# Designing an antibody Fv against a carboxypeptidase regulatory-like domain-containing protein from Chloroflexota

Target sequence: MAELDLRIRTASLGGFVSDAESELPIVGAKIDIVAGPEEFELKRRIKRQGVSEWEWKHRKERIDRTQSRKDGSYYFANLPPGQYHLRCVAQKREFHYEVAEAEGVIVSPIPEDIAPMTNFVLTPVKPE

Starting binder, with heavy (HC) and light (LC) chains each numbered sequentially: VH: QVQLQESGPGLVAPSQSLSITCTVSGFSLTKRNVNWVRQPPGKGLEWLGMITHDGDTEYNSALKSRLSISKDNSKSQVFLKMNSLHTDDTARYYCARKQNLFFYYWGQGTTVTVSS VL: DIVLTQSPASLSASVGETVTITCRASGNVGYLFAWYQQKQGKSPQLLVYYVFMLADGVPSRFSGSGSGTQYSLKINSLQPDDFGSYYCQHTYGGTTFGGGTKLEIK

Backbone model:
């Protein structure tokens, strides 16, 4: 069981993931940074150096990925300031959700600024 | 714009049944859940139950044996029924809809008095 | 079932003061927590959701916070329009409201 925490307000960026139909939080949704500012992209390239495609895809700890918690919350810490593009994906045993993306997510260079909240309200897609 | 409006009987005798209608506009009952909340005079809010977009219901466990929620999607109406009324069921009854998992939209409420 | 214990039950304060209302959950509800304001004779209105996010139109003198299982609503520089009742609520595994706090003008 994932531990609930209240750190989203001190993170670089974060938000909440919920199901558009059931109106429940979605636990275990994957939030990926598709693109970020030059400093972030450099950090990601360094981390990826010498790592096979398979190893990178299956790595548990990545600076460009997080998962939503039991209450639907997610966050990234220690992000360089700049503009980010996020992608949210979630799947259950019986169905999956439409992929959602958020572009133009700003991490402020001013340390006192409150992180922007980027919420994903996902639409379930049933098989058949 | 989203609106909810309750209509109920006003005065009801003990041991009888209560029926309240919530009429909604600005959204479809096939896409959104609707919740019921009551408030006795001078007291706090109590969640009663809900009906989901696909017709499933959930109820406050303390009241479940007396409650029934149903809807008519084509008429944009949600119905609350409560049996075996007591005088402490006197309250203002609200229907409400969530936004971002919390009750952003509320009806004006309708007062039901249970008295001989 | 997770119970919310709200305190104080009533509070008197003057315009311009800062007040804090608290709500303690009997278990961990995480970010699935909100505050509602209810003015005399009116329906409740969502004030703060996900612990700290202000609902549309809510002035920045309101703020929400939480630590462990204790949640707080802070109102800086009280205005006449802020007097009324306040309710906390969680939606973790079900929907439960706190008992309320009546905020009255001194």
């Amino acid at each position: 069981m994932a531990e609930l925490d209240l750190r989203i307000r001190t993170a670089s960026l974060g938000g909440f993931v919920s199901d558009a139909e059931s109106e429940l939080p979605i636990v275990g949704a994957k939030i990926d940074i598709v693109a970020g500012p030059e400093e972030f992209e450099l950090k990601r390239r360094i981390k990826r150096q010498g790592v096979s495609e398979w190893e990178w895809k299956h790595r548990k700890e990545r600076i460009d990925r997080t998962q939503s918690r039991k209450d639907g919350s997610y966050y990234f810490a220690n992000l360089p300031p700049g503009q980010y593009h996020l992608r949210c994906v979630a799947q259950k045993r019986e169905f999956h959700y439409e992929v959602a993306e958020a572009e133009g997510v700003i991490v402020s260079p001013i340390p006192e600024d409150i992180a922007p909240m980027t919420n994903f309200v996902l639409t379930p897609v049933k098989p058949e | 714009q989203v609106q909810l409006q309750e209509s109920g009987p006003g005065l009801v005798a003990p041991s009888q049944s209560l029926s309240i209608t919530c009429t909604v506009s600005g959204f479809s009952l096939t896409k959104r859940n609707v919740n019921w909340v009551r408030q006795p005079p001078g007291k706090g809010l109590e969640w009663l139950g809900m009906i989901t977009h696909d017709g499933d219901t959930e109820y406050n466990s303390a009241l479940k044996s007396r409650l029934s929620i149903s809807k008519d999607n084509s008429k944009s109406q949600v119905f609350l029924k409560m049996n075996s009324l007591h005088t402490d069921d006197t309250a203002r009854y609200y229907c409400a809809r969530k936004q971002n998992l919390f009750f952003y939209y509320w009806g004006q409420g309708t007062t039901v008095t249970v008295s001989s | 079932d997770i119970v919310l214990t709200q305190s104080p039950a009533s509070l008197s304060a003057s315009v311009g003061e800062t007040v804090t209302i608290t709500c303690r959950a009997s278990g961990n509800v995480g970010y699935l927590f909100a505050w509602y304001q209810q003015k005399q004779g009116k329906s409740p209105q969502l004030l703060v959701y996900y612990v700290f996010m202000l609902a549309d139109g809510v002035p920045s003198r309101f703020s929400g916070s939480g630590s462990g299982t204790q949640y707080s609503l802070k109102i800086n520089s009280l205005q006449p329009d802020d007097f009324g009742s306040y309710y906390c609520q969680h939606t973790y595994g079900g929907t439960t409201f706190g008992g309320g706090t009546k905020l009255e003008i001194k």

Every structure and outcome here is a computed prediction, not an experimental measurement.

## The light-chain loops

Problem: Assume LC Tyr50Ile + Phe52Gln were introduced into the starting design, the first incumbent (the best design so far). Is binding predicted to drop?

Solution: Yes, it is predicted to drop sharply. In the incumbent's CDR-L2, Tyr50 rests against target Phe16, and Phe52 against target Ile8, Arg9 and Met117. The mutant cannot be placed reliably. Removing two rings from this largely hydrophobic patch probably costs packing, though their separate effects are unknown.

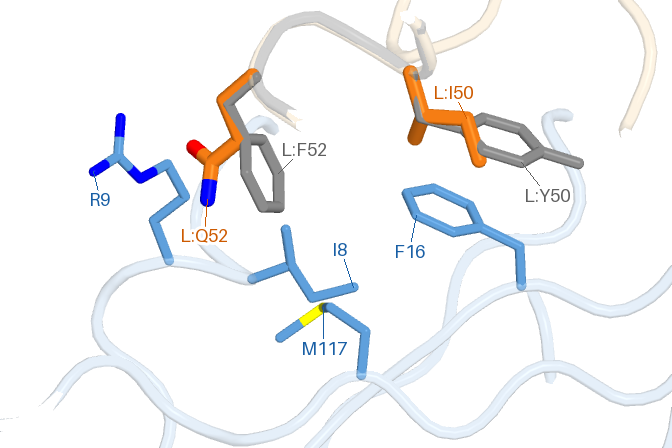
LC Tyr50Ile + Phe52Gln overlaid on the incumbent's pose near target Ile8, Arg9, Phe16 and Met117, with old side chains gray, new ones orange and target residues blue. Dashes in these pictures mark polar contacts in a single prediction; the text follows the consensus of the predictions, so the two can differ.

Problem: Would you expect LC Tyr92Asn to help the binder engage the target?

Solution: No, predicted engagement is about the same, and the incumbent stays. In CDR-L3, Tyr92 only grazes target Lys70, and Asn92 makes no lasting contact, so the ring seems dispensable.

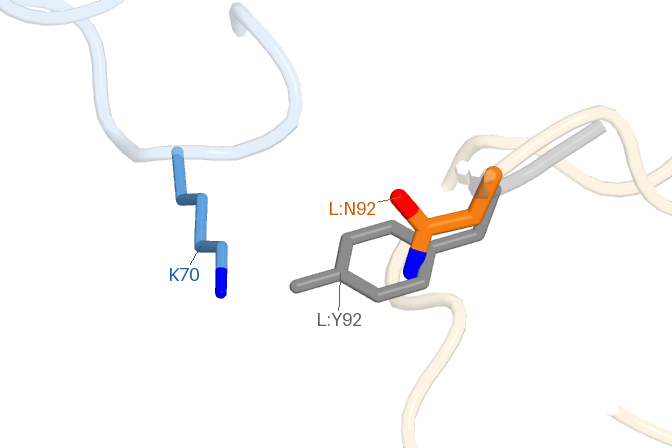
LC Tyr92Asn beside target Lys70.

Problem: What consequence does LC Leu32Glu have for binding?

Solution: Predicted binding becomes much weaker. Leu32, in CDR-L1, lies against target Pro25 and Asp71, while the mutant has no dependable pose. Glutamate probably sacrifices nonpolar packing on the proline and repels the aspartate.

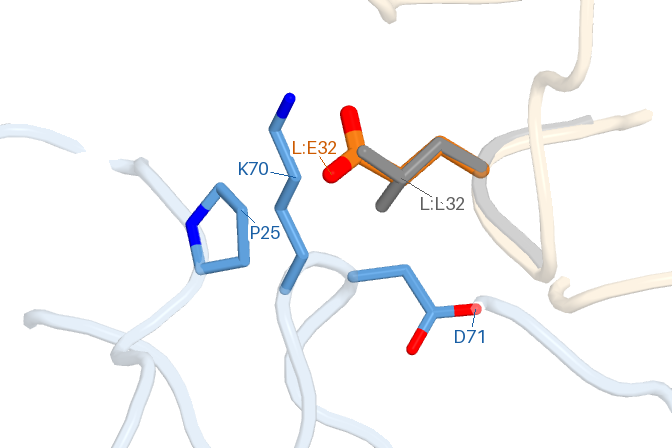
LC Leu32Glu overlaid on the incumbent's pose near target Pro25, Lys70 and Asp71.

Problem: Assume LC Phe52Trp + Tyr92Phe were introduced. Is binding predicted to drop?

Solution: Yes, a large drop is predicted, with no trustworthy pose. Since position 92 tolerates asparagine, suspicion falls on tryptophan, which may be too bulky for Phe52's place among target Ile8, Arg9 and Met117. Neither substitution is tested alone, however.

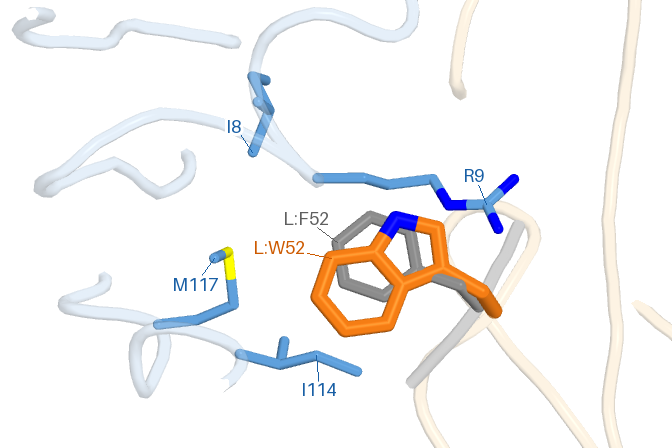
LC Phe52Trp among target Ile8, Arg9, Ile114 and Met117.

Problem: Would you expect LC Gly30Arg + Met53Asn to help engagement?

Solution: No, the pair is predicted to hinder it severely. Gly30 brushes target Leu4 and Asp71, and Met53 nestles against target Phe16 and Met117. The mutant's placement is uncertain. Arginine could crowd CDR-L1, asparagine could weaken hydrophobic packing, or both.

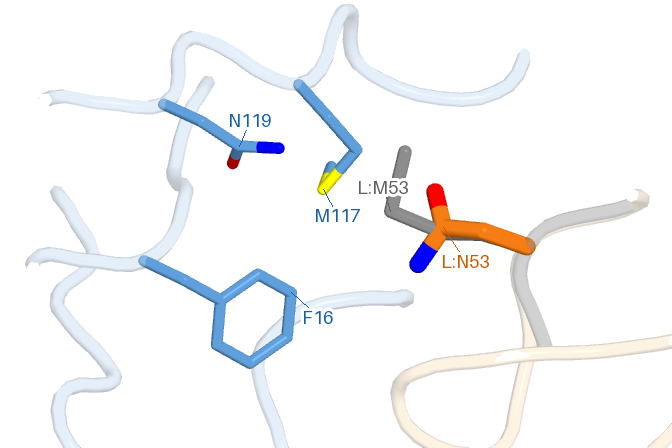
LC Met53Asn overlaid on the incumbent's pose near target Phe16, Met117 and Asn119.

Problem: What consequence does LC Tyr31His + Tyr92Asn have for binding?

Solution: Predicted binding becomes stronger, and this mutant becomes the incumbent. In CDR-L1, Tyr31 contacts target Asp5, Ile8, Phe16, Asp71 and Ser73, with a backbone hydrogen bond to Asp71. His31 trades the Asp5 and Ser73 contacts for target Leu4, keeps the rest, and adds a second hydrogen bond to Asp71. Tyr92Asn alone changes little, so the gain probably comes from histidine, a ring that can both pack and donate a hydrogen bond.

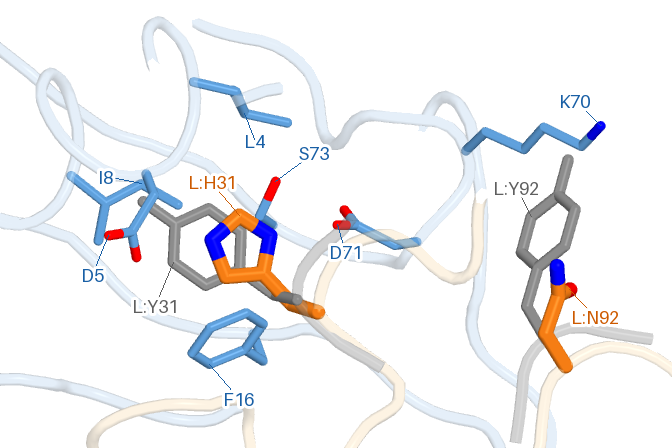
LC Tyr31His + Tyr92Asn with target Leu4, Ile8, Phe16, Lys70 and Asp71.

## The heavy-chain loops and neighboring CDR-L1

Problem: Assume HC Asp56Ser were introduced. Is binding predicted to drop?

Solution: No, it is predicted to rise, giving a new incumbent. Neither residue at this CDR-H2 position touches the target consistently, and LC His31 loses its contact with target Leu4. The contacts do not explain the gain.

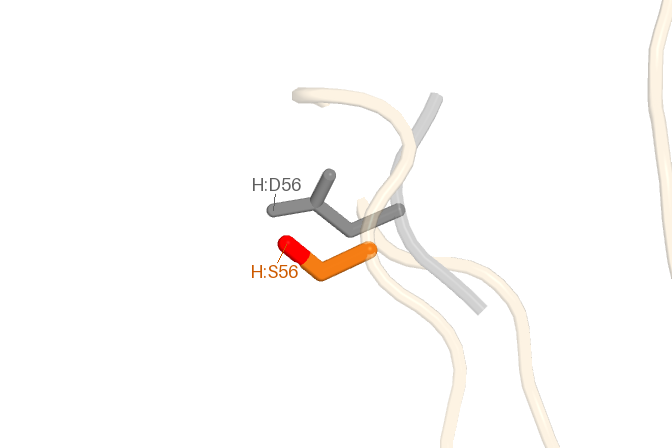
HC Asp56Ser, with no target residue close enough to draw.

Problem: Would you expect HC Asn33Gln to help engagement?

Solution: No, predicted engagement is essentially unaffected, so Asn33 stays in CDR-H1. Both amides touch target Glu23 and hydrogen-bond to the backbone of target Ser22. Glutamine loses the hydrogen bond to Glu23, while LC His31 regains target Leu4 and LC Phe52 reaches target Ile114. These shifts may offset one another.

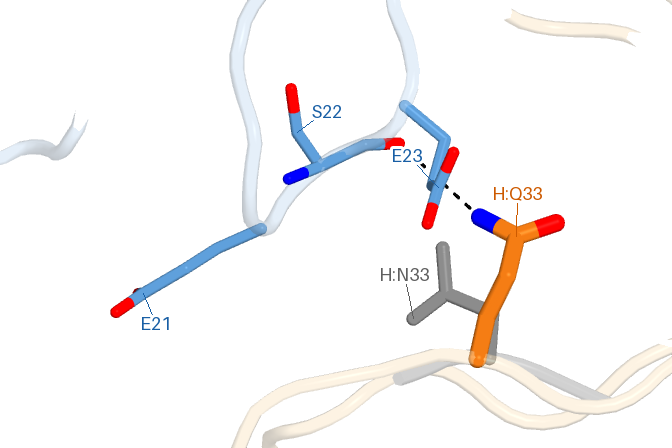
HC Asn33Gln beside target Glu21, Ser22 and Glu23.

Problem: What consequence does HC Lys98Glu + LC Leu32Tyr have for binding?

Solution: Predicted binding becomes far weaker, without a reliable pose. HC Lys98, in CDR-H3, sits against target Glu23, so reversing its charge may cause repulsion. Tyrosine may also overfill LC Leu32's space beside target Pro25 and Asp71. Either could be responsible.

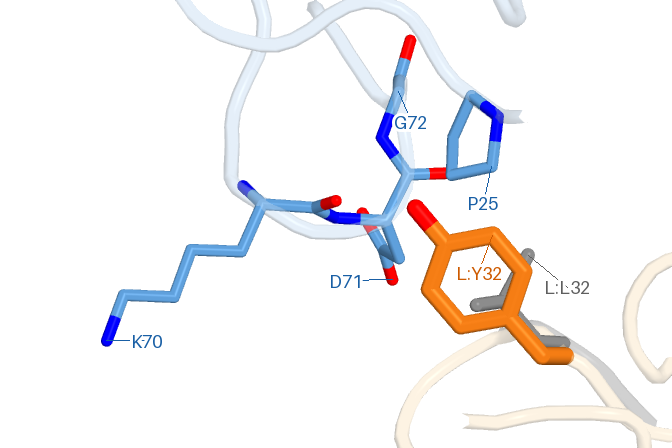
LC Leu32Tyr overlaid on the incumbent's pose near target Pro25, Lys70, Asp71 and Gly72.

Problem: Assume HC Lys31Met + Arg32Val were introduced. Is binding predicted to drop?

Solution: Yes, it is predicted to fall steeply. In CDR-H1, Lys31 skims target Ala20 and Glu21, and Arg32 hydrogen-bonds to the Ala20 backbone. No convincing pose emerges for the mutant. Losing that donor and two positive charges beside an acidic loop plausibly hurts.

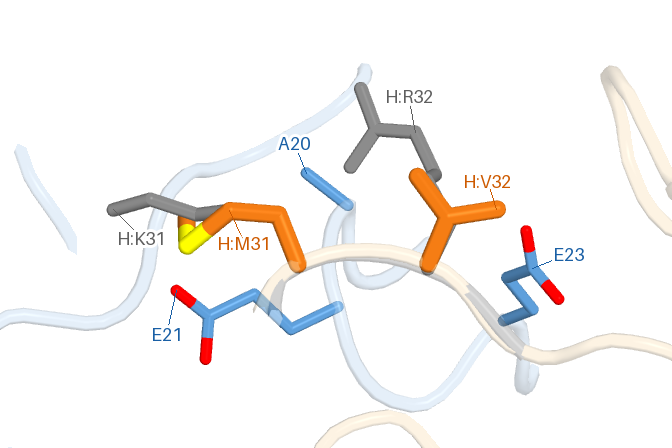
HC Lys31Met + Arg32Val overlaid on the incumbent's pose near target Ala20, Glu21 and Glu23.

Problem: Would you expect HC Arg32Met to help engagement?

Solution: No, it is predicted to hinder it, though less than the preceding pair. Methionine loses the hydrogen bond to target Ala20 and only grazes target Glu23. Arginine's charged, hydrogen-bonding tip therefore seems to matter, and a long side chain is not enough.

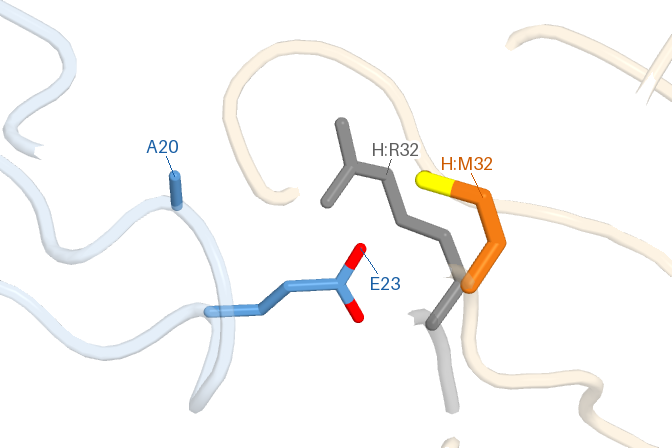
HC Arg32Met beside target Ala20 and Glu23.

## Loops facing target Asp71 and the Glu23 region

Problem: What consequence does LC His31Leu have for binding?

Solution: Predicted binding becomes much weaker, and the pose is unresolved. His31 contacts target Ile8 and Phe16 and makes two hydrogen bonds to target Asp71. Tyrosine gives a pose with only the backbone bond, so leucine probably suffers from lacking a flat ring as well as a polar group.

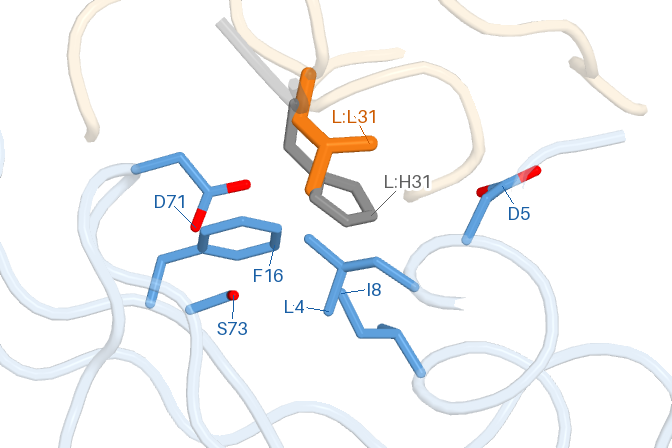
LC His31Leu among target Leu4, Ile8, Phe16 and Asp71.

Problem: Assume HC Asn100Glu + Leu101Ile were introduced. Is binding predicted to drop?

Solution: No, it is predicted to rise, and the mutant takes over as incumbent. In CDR-H3, Asn100 hardly reaches target Val121, whereas the longer Glu100 packs against it and target Asn119, hydrogen-bonding to the latter. Ile101 keeps leucine's contacts with target Glu23 and Leu24 but loses Ser18 and Pro25. Glutamate's reach may explain the gain, but neither substitution is isolated.

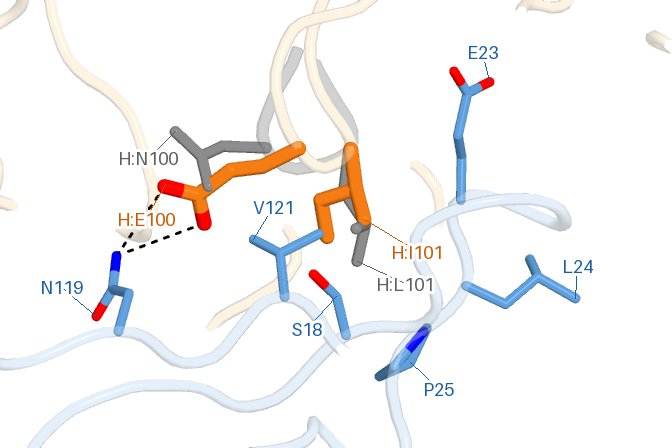
HC Asn100Glu + Leu101Ile with target Glu23, Leu24, Asn119 and Val121.

Problem: Would you expect HC Asn33Asp to help engagement?

Solution: No, it is predicted to hinder it greatly, leaving no credible pose. Asn33 now hydrogen-bonds to target Glu23 and the backbone of target Glu21. Aspartate has nearly the same shape but lacks the amide donor and brings negative charge toward these glutamates. Glutamine is tolerated, which suggests chemistry matters more than length here.

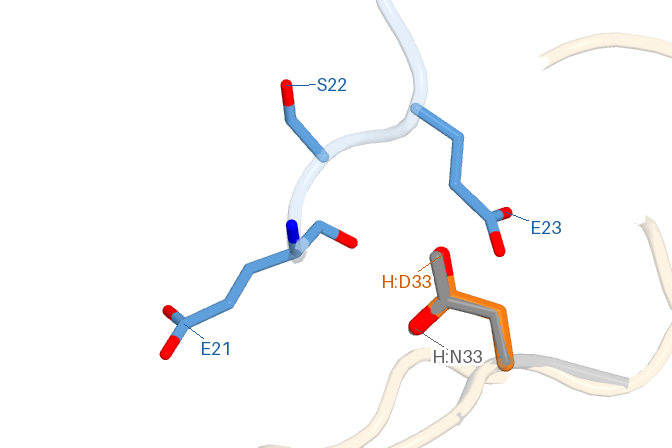
HC Asn33Asp overlaid on the incumbent's pose near target Glu21, Ser22 and Glu23.

Problem: What consequence does LC Leu32Lys + Met53Tyr have for binding?

Solution: Predicted binding becomes far weaker, and the mutant cannot be positioned with confidence. Lysine could complement target Asp71 yet lose leucine's fit against target Pro25. Tyrosine may be too rigid for methionine's spot between target Phe16 and Met117. Their effects cannot be separated.

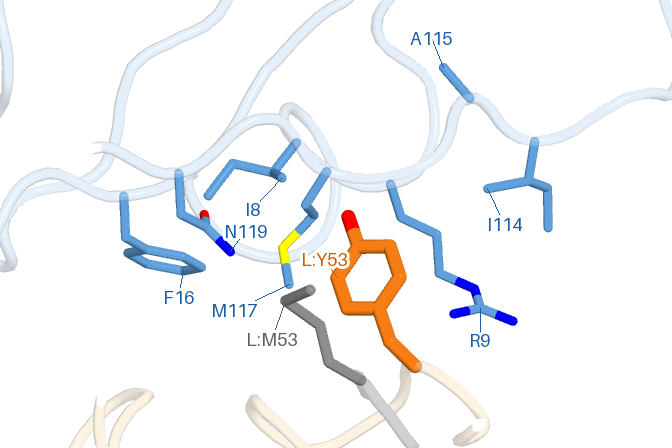
LC Met53Tyr near target Ile8, Phe16, Met117 and Asn119.

## The whole interface

The best design carries HC Asp56Ser + Asn100Glu + Leu101Ile and LC Tyr31His + Tyr92Asn. It is predicted to bind far better than the starting design, with a confidently modelled interface.

Final sequence: VH: QVQLQESGPGLVAPSQSLSITCTVSGFSLTKRNVNWVRQPPGKGLEWLGMITHDGSTEYNSALKSRLSISKDNSKSQVFLKMNSLHTDDTARYYCARKQEIFFYYWGQGTTVTVSS VL: DIVLTQSPASLSASVGETVTITCRASGNVGHLFAWYQQKQGKSPQLLVYYVFMLADGVPSRFSGSGSGTQYSLKINSLQPDDFGSYYCQHTNGGTTFGGGTKLEIK

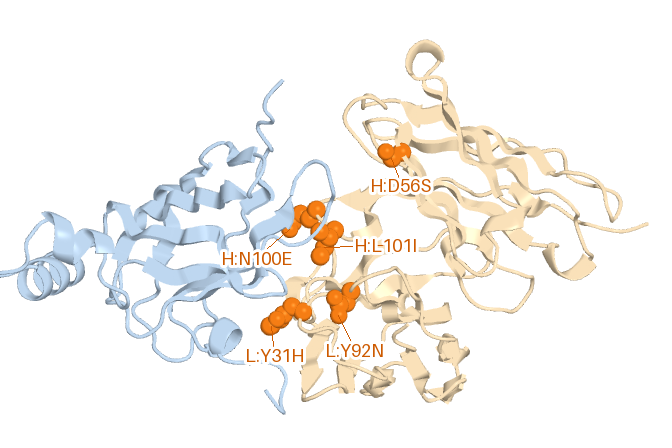
The final complex, with the target pale blue, the binder pale orange and side chains that differ from the start as orange spheres.

On the light chain, the predictions favor histidine at LC 31, packing against target Ile8 and Phe16 while hydrogen-bonding to Asp71, and leucine at LC 32 against target Pro25. They support keeping LC Tyr50, Phe52 and Met53 over the target's Ile8, Phe16 and Met117 patch, although these are only substituted in pairs.

Along the target's Ala20 to Glu23 loop, they favor arginine at HC 32 and a neutral amide at HC 33, with HC His53 and Lys98 also contacting the glutamates. HC Glu100 and Ile101 are favored together, reaching target Asn119, Val121 and Leu24. Serine is preferred to aspartate at HC 56 for unclear reasons, and LC 92 needs no ring.

The predictions argue against acidic side chains at LC 32 and HC 33, beside the target's own carboxylates, and against swapping LC His31 or HC Arg32 for nonpolar, nonaromatic residues.